# Mutating a nanobody against a bacterial nucleotidyltransferase domain

The starting design was a 114-residue nanobody that sat against a bacterial nucleotidyltransferase domain-containing protein, mainly through CDR2 and the adjoining framework. All structures and binding outcomes here were computed, not measured.

Target sequence: MGESSTSPTIVSRWLQSLPALLRRRHVSAAYLFGSWARGDADALSDVDLIVVAPSTRPFVDRFRDYPELLRSPVGIDLLIYTPEEFSRERRRNRFVRHAVREARRLV

Starting nanobody: QVQLQESGGGLVQAGGSLRLSCAASGSWSWFTPIGWYRQAPGKQREFVAISFGGLRYYAGSVKGRFTISRDNAKNTVYLQMNSLEPEDTAVYYCNVRRDEIDYWGQGTQVTVSA

In silico complex, binder last:
Amino acid sequence: MGESSTSPTIVSRWLQSLPALLRRRHVSAAYLFGSWARGDADALSDVDLIVVAPSTRPFVDRFRDYPELLRSPVGIDLLIYTPEEFSRERRRNRFVRHAVREARRLV
Amino acid sequence: QVQLQESGGGLVQAGGSLRLSCAASGSWSWFTPIGWYRQAPGKQREFVAISFGGLRYYAGSVKGRFTISRDNAKNTVYLQMNSLEPEDTAVYYCNVRRDEIDYWGQGTQVTVSA
Repeated sequence: MGESSTSPTIVSRWLQSLPALLRRRHVSAAYLFGSWARGDADALSDVDLIVVAPSTRPFVDRFRDYPELLRSPVGIDLLIYTPEEFSRERRRNRFVRHAVREARRLV
Repeated sequence: QVQLQESGGGLVQAGGSLRLSCAASGSWSWFTPIGWYRQAPGKQREFVAISFGGLRYYAGSVKGRFTISRDNAKNTVYLQMNSLEPEDTAVYYCNVRRDEIDYWGQGTQVTVSA
């Protein structure tokens, strides 16, 4: 689908590069959810992202393995789980269940 | 040295909302990690949310209900807390990490009644 000539979608182009970026970091899965997944985002909408990857870091520090995300043209709301944690959160966390139901899988 | 002062805590019924603020001394860069932790009675301090460059990173238990934001011109970070539950009752601490040193505020009490 062609984009409007008056509203360039820098965020959309960045999102198109995101799967390759995440694969280079050897993630097990990645899910784009929220307004970008539903198709109702605008250029100012935050990107909502769940990353599933093995990690030995404490939860609070896992984002440090993804320095490229700091260069995002818009804000990123990020969750990073190990595969085992993600399995539990899908069962136990209403927010995560809803997010995954609407998500587009990027990896 | 960095001095931090939290405000906005209080008593609220379950389902309610509060907005916490943390005013800080000194100047900040976009890349200075600034966040929130909380400590419930008898429990260890736990991570809530952090803002770092273009990233906002949340504990899974609060994602979708809490939103961190920052205003670098005012040296202030905010935590918007919606859909509060009794399990959110805790002292909330602002944290700034600068030059590998963590600076903490004195905390603000949030109490969520059933």

Numbering runs sequentially along each chain, not by an antibody scheme. The nanobody's Gly54 and Arg56 made backbone hydrogen bonds along a target strand, at Ile76 and Leu78, and Arg56 also formed salt bridges with the target's Asp46 and Asp77. Beside them, the nanobody's Phe47, Ile50, Phe52, Leu55 and Tyr57 covered a hydrophobic patch that included the target's helical Phe59, Val60, Phe63, Leu69 and Leu70.

Each variant was built on the current lead, initially this design, and compared with it.

## Gly54Asp

The nanobody's Gly54 made a backbone hydrogen bond with the target's Ile76. Gly54Asp — predicted call: worse. The variant had no reliable placement on the target. A carboxylate is costly to strip of water, and it may have been unwelcome so near the target's hydrophobic Leu70.

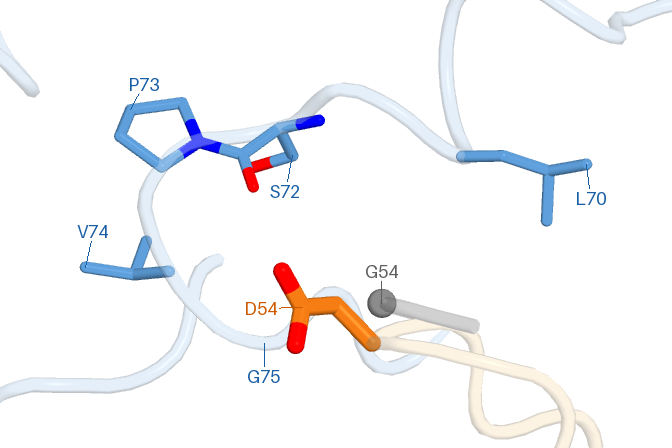
Gly54Asp laid onto the earlier pose near target Leu70, Ser72 and Val74, with the old side chain gray, the new one orange and target residues blue. Each close-up shows one of several predicted models, with close polar atoms joined by dashes; the text follows the consensus of the predictions, so the two can differ.

## Phe52Tyr + Gly54Glu + Tyr57Trp + Tyr58Arg

In CDR2, Phe52 lay against the target's Phe63 and Leu70, Gly54 bonded to Ile76, and Tyr58 rested on Asp77. Tyr57 hydrogen-bonded to the backbone of the target's Phe59 and contacted Phe59, Val60, Phe63, Leu78, Leu79 and Ile80.

This variant looked like a worse binder than the current lead in the predictions, and its pose was uncertain. Another acid at 54 or extra bulk at 57 could have contributed, but the mutations could not be judged separately.

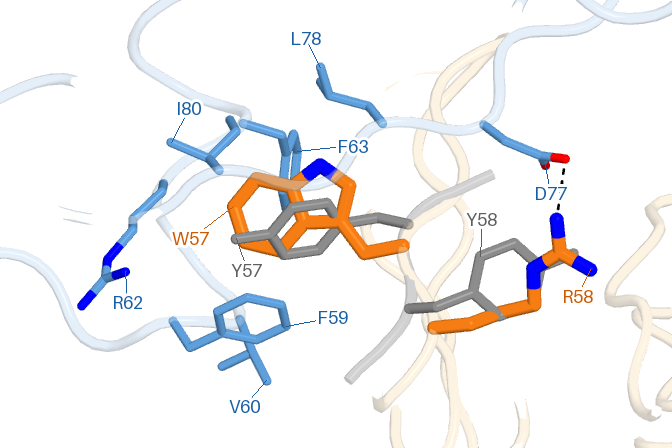
Tyr57Trp and Tyr58Arg near target Phe59, Phe63, Asp77 and Leu78.

## Tyr57Ile

The nanobody's Tyr57 spanned the target's helix and strand, from Phe59 and Phe63 across to Leu78. Tyr57Ile, when placed in the current lead, shifted predicted binding unfavorably, leaving no dependable pose. Isoleucine is hydrophobic but shorter and lacks the hydroxyl, and this version of the loop apparently could not make up for that.

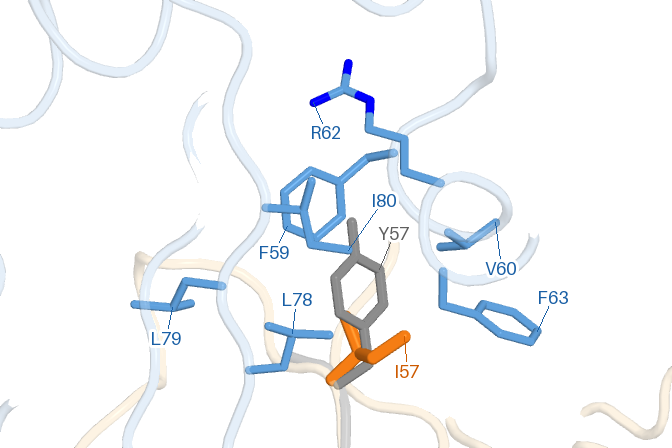
Tyr57Ile near target Phe59, Val60, Phe63 and Leu78.

## Ile50Trp

The nanobody's Ile50 leaned on the target's Phe63. With tryptophan there, modelled engagement of the target waned, and the complex was poorly defined. A large, rigid indole may simply have been too much for the space next to that ring.

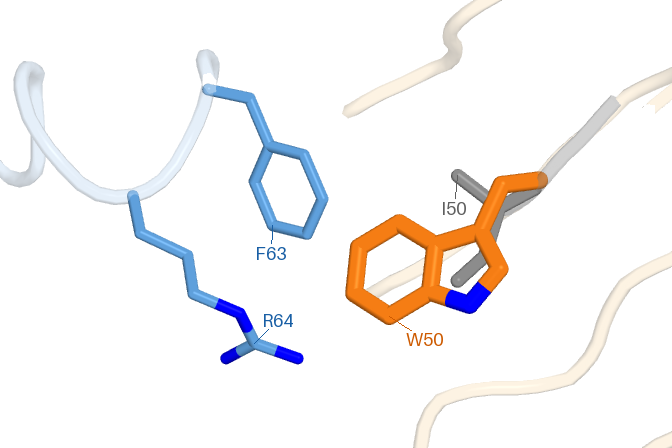
Ile50Trp laid onto the earlier pose beside target Phe63 and Arg64.

## Tyr58Asn

The nanobody's Tyr58 rested against the target's Asp77. Tyr58Asn — predicted call: worse. No trustworthy pose emerged. Asparagine tends to be a poor strand former, so it might have unsettled the segment running along the target, though the contacts did not establish a cause.

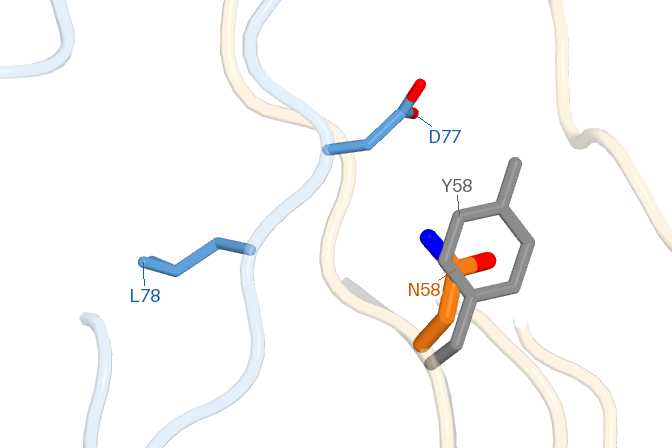
Tyr58Asn beside target Asp77 and Leu78.

## Gly53Ile

The nanobody's Gly53 only grazed the target's Leu70. The Gly53Ile variant looked, computationally, like a worse binder than the current lead and could not be placed with confidence. Glycine allows backbone angles that a β-branched residue resists, so the loop's shape may have suffered.

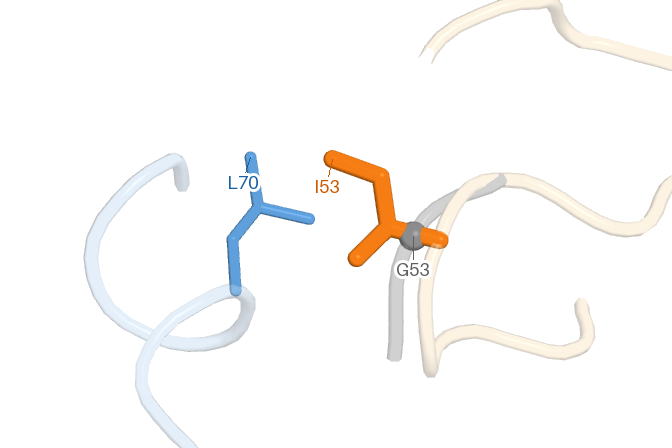
Gly53Ile next to target Leu70.

## Gly54Pro

The nanobody's Gly54 offered only its backbone hydrogen bond with the target's Ile76. Putting proline into the current lead shifted predicted binding favorably, and by a large margin.

Pro54 kept that bond and added contact with the target's Leu70. Elsewhere, the nanobody's Arg97 gained a salt bridge with the target's Asp61, while Leu55 lost contact with the target's Leu78. Proline probably steadied the turn and supplied a small nonpolar surface where aspartate had put a charge. This variant became the current lead.

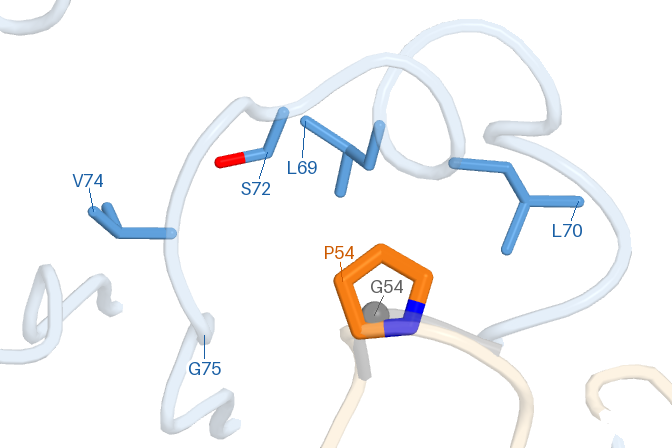
Gly54Pro near target Leu69, Leu70, Ser72 and Val74.

## Phe52Gly + Leu55Met + Arg56Tyr + Tyr58Asn

The nanobody's Phe52 and Leu55 together covered the target's Phe63, Leu69, Leu70 and Ile76. Arg56 paired with the target's Asp46 and Asp77 and bonded to the strand backbone, while Tyr58 touched Asp77 and now shared a backbone hydrogen bond with Leu78.

Predicted engagement by this variant waned sharply, and no convincing pose remained. Removing both a hydrophobic side chain and the arginine's charge was plausibly costly, but no single mutation could be blamed.

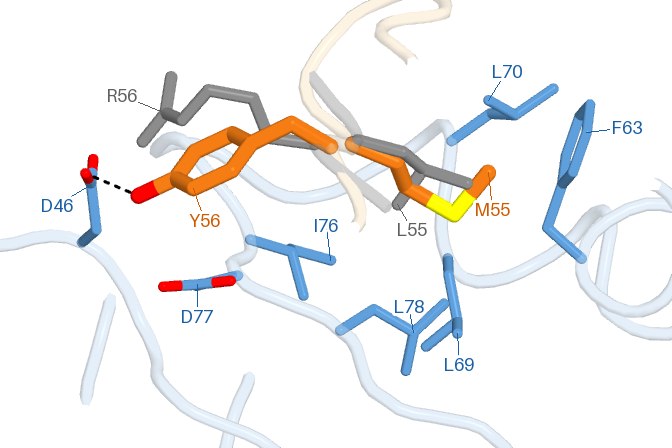
Arg56Tyr and Leu55Met near target Asp46, Leu69, Leu70 and Asp77.

## Pro33Gly

Pro33, in CDR1, made only slight contact with the target's Arg64. Pro33Gly — predicted call: far worse. The pose became unreliable. So small a contact hardly explained this, and the proline may instead have been holding the nanobody's own backbone in shape.

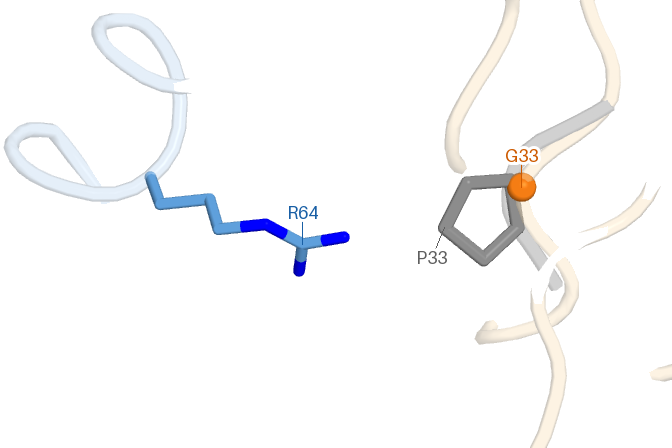
Pro33Gly laid onto the earlier pose near target Arg64.

## Tyr58His

The nanobody's Tyr58 lay on the target's Asp77 and made a backbone hydrogen bond with Leu78. The histidine variant looked like a worse binder than the current lead when modelled.

His58 only brushed the target's Phe59, Leu78 and Leu79, without either of those earlier interactions. The nanobody's Arg97 also lost its salt bridge to the target's Asp61, suggesting a shift in seating that reached beyond the mutated site.

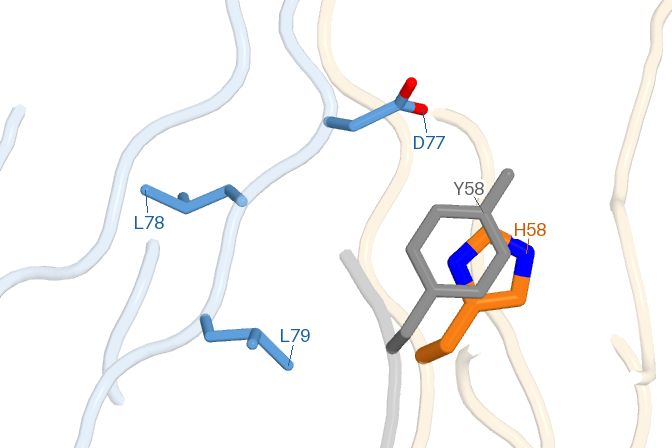
Tyr58His near target Asp77, Leu78 and Leu79.

## Tyr57Ala

The nanobody's Tyr57 still reached across the target's Phe59, Val60, Phe63 and Leu78 to Ile80. Alanine in its place shifted predicted binding very unfavorably, with no settled pose. A methyl group presumably left too much of this hydrophobic surface uncovered.

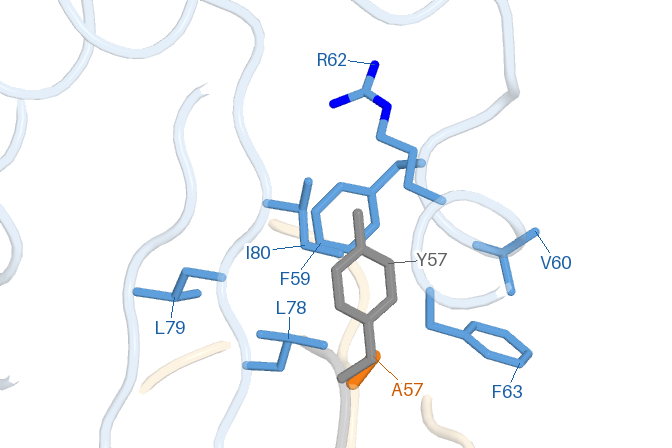
Tyr57Ala near target Phe59, Phe63, Leu78 and Ile80.

## Phe52Leu + Pro54Ile + Tyr57Lys + Tyr58Met

The nanobody's Phe52 and Pro54 shared the target's Leu70, with Phe52 also on Phe63 and Pro54 bonded to Ile76. Tyr57 occupied the patch around the target's Phe59, and Tyr58 met Asp77 and Leu78.

Computed engagement fell steeply, and the variant's position was unresolved. It both gave up the proline's rigidity and brought a charge to a nonpolar site, and either could have mattered.

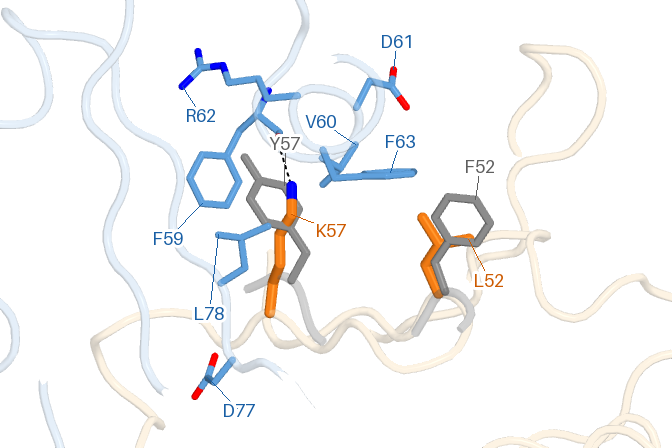
Tyr57Lys and Phe52Leu near target Phe59, Val60, Phe63 and Leu78.

## Tyr57Lys

Here lysine alone replaced the tyrosine lying among the target's Phe59, Phe63 and Leu78. Tyr57Lys — predicted call: far worse. Again there was no credible pose. Despite lysine's long aliphatic stem, its charged tip was probably hard to accommodate there. This mutation could have sufficed to sink the previous variant, although that did not clear its companions.

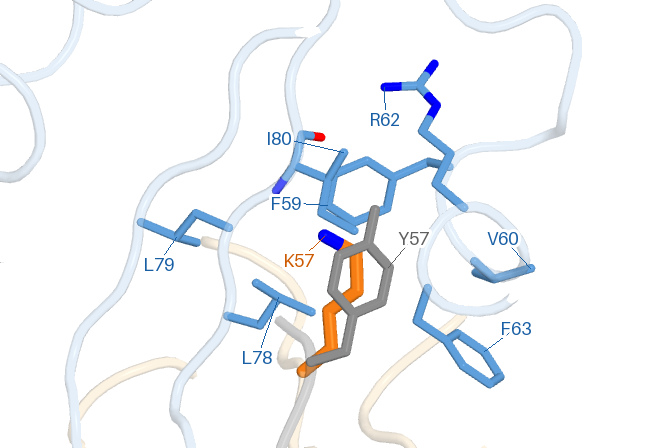
Tyr57Lys near target Phe59, Phe63, Leu78 and Ile80.

## Ile50Val + Phe52Val + Tyr57Leu + Arg97Tyr

The nanobody's Ile50, Phe52 and Tyr57 all met the target's Phe63, with Phe52 extending to Leu70 and Tyr57 to Phe59 and the strand. Arg97, in CDR3, paired with the target's Asp61 but sat near the like-charged Arg64. In the predictions, this variant looked like a worse binder than the current lead.

Val50 contacted the target's Val60, Val52 kept only Phe63, and Leu57 kept Phe63 and Leu78. Tyr97 lay against the target's Arg64 with no salt bridge, and Leu55 picked up Phe63. Thinner hydrophobic coverage and the missing charge pair may have outweighed any relief from repulsion.

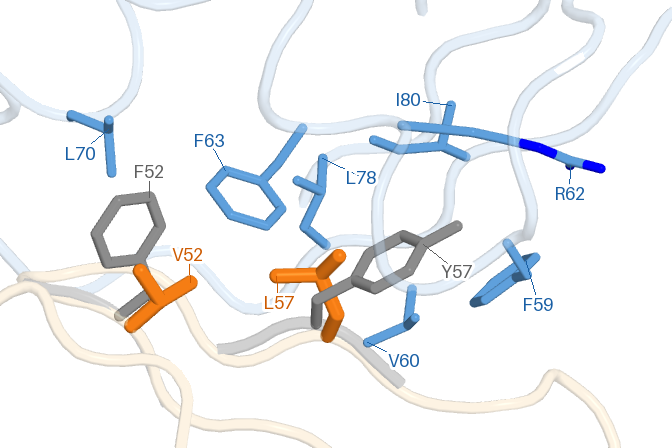
Tyr57Leu and Phe52Val near target Phe59, Phe63, Leu70 and Leu78.

## Phe52Ile + Tyr57Ile

The nanobody's Phe52 bridged the target's Phe63 and Leu70, while Tyr57 had its broad footprint and its hydrogen bond to the Phe59 backbone. The two isoleucines, placed together in the current lead, shifted predicted binding favorably.

Ile52 kept Phe63 and Leu70, and Ile57 held Phe59, Phe63 and Leu78 without the hydrogen bond. The nanobody's Ile50 traded the target's Phe63 for Val60, Leu55 gained Phe63, and Tyr58 lost its close contact with Asp77 and its bond to Leu78.

Tyr57Ile alone had fared worse in the starting design, so context evidently mattered. Pro54, Ile52 or both may have let the loop repack around the smaller residue. The pair was carried forward in the current lead.

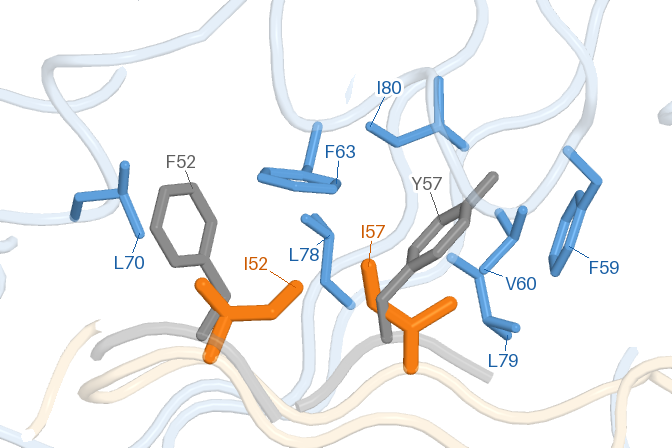
Tyr57Ile and Phe52Ile near target Phe59, Phe63, Leu70 and Leu78.

## Trp28Ile + Ile34Met + Tyr58Thr + Ile101Arg

The nanobody's Trp28 and Ile34 in CDR1, and Ile101 in CDR3, had no persistent target contact. Tyr58 by now only skimmed the target's Phe59, Asp77 and Leu79. Predicted engagement by this variant intensified, and all four mutations were kept.

Thr58 lightly touched the target's Phe59 and Leu79, and the other three still made no steady contact. The contacts therefore did not explain the gain. Threonine's liking for strands or changes within the nanobody might have helped, but none was tested alone.

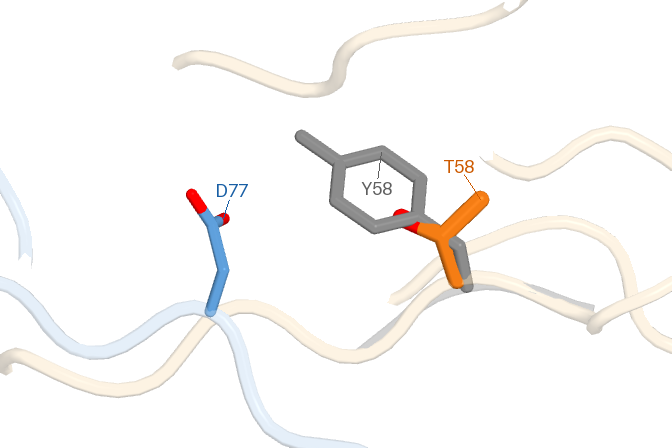
Tyr58Thr beside target Asp77.

## The final design and what the target wants

That last variant was the best overall, with a confidently modelled interface and far better predicted binding than the start. It carried Trp28Ile + Ile34Met + Phe52Ile + Gly54Pro + Tyr57Ile + Tyr58Thr + Ile101Arg.

Final nanobody: QVQLQESGGGLVQAGGSLRLSCAASGSISWFTPMGWYRQAPGKQREFVAISIGPLRITAGSVKGRFTISRDNAKNTVYLQMNSLEPEDTAVYYCNVRRDERDYWGQGTQVTVSA

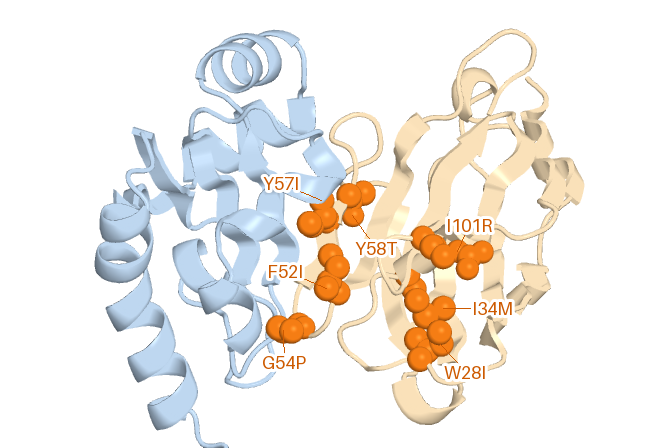
The whole final complex, with the target pale blue, the nanobody pale orange and side chains that differ from the start as orange spheres.

The predictions favored a CDR2 that hydrogen-bonded along the target's Ile76 and Leu78, with proline at 54 as the clearest single gain. They favored medium-sized hydrophobic side chains over the target's Phe59, Val60, Phe63, Leu69 and Leu70, supplied by the nanobody's Ile50, Ile52, Leu55 and Ile57 and flanked by Phe31 and Phe47. Isoleucine at 57 came out ahead only alongside Ile52 and Pro54.

Around that patch, every lead kept positive charges facing target acids. In the final model, the nanobody's Arg56 met Asp46 and Asp77, Lys63 met Asp77, and Arg97 met Asp61, though none of these was tested in isolation.

The predictions argued against aspartate at nanobody position 54, lysine or alanine at 57, tryptophan at 50, and asparagine or histidine at 58. They also favored keeping Pro33 and Gly53, which hardly touched the target but probably shaped the loops that did.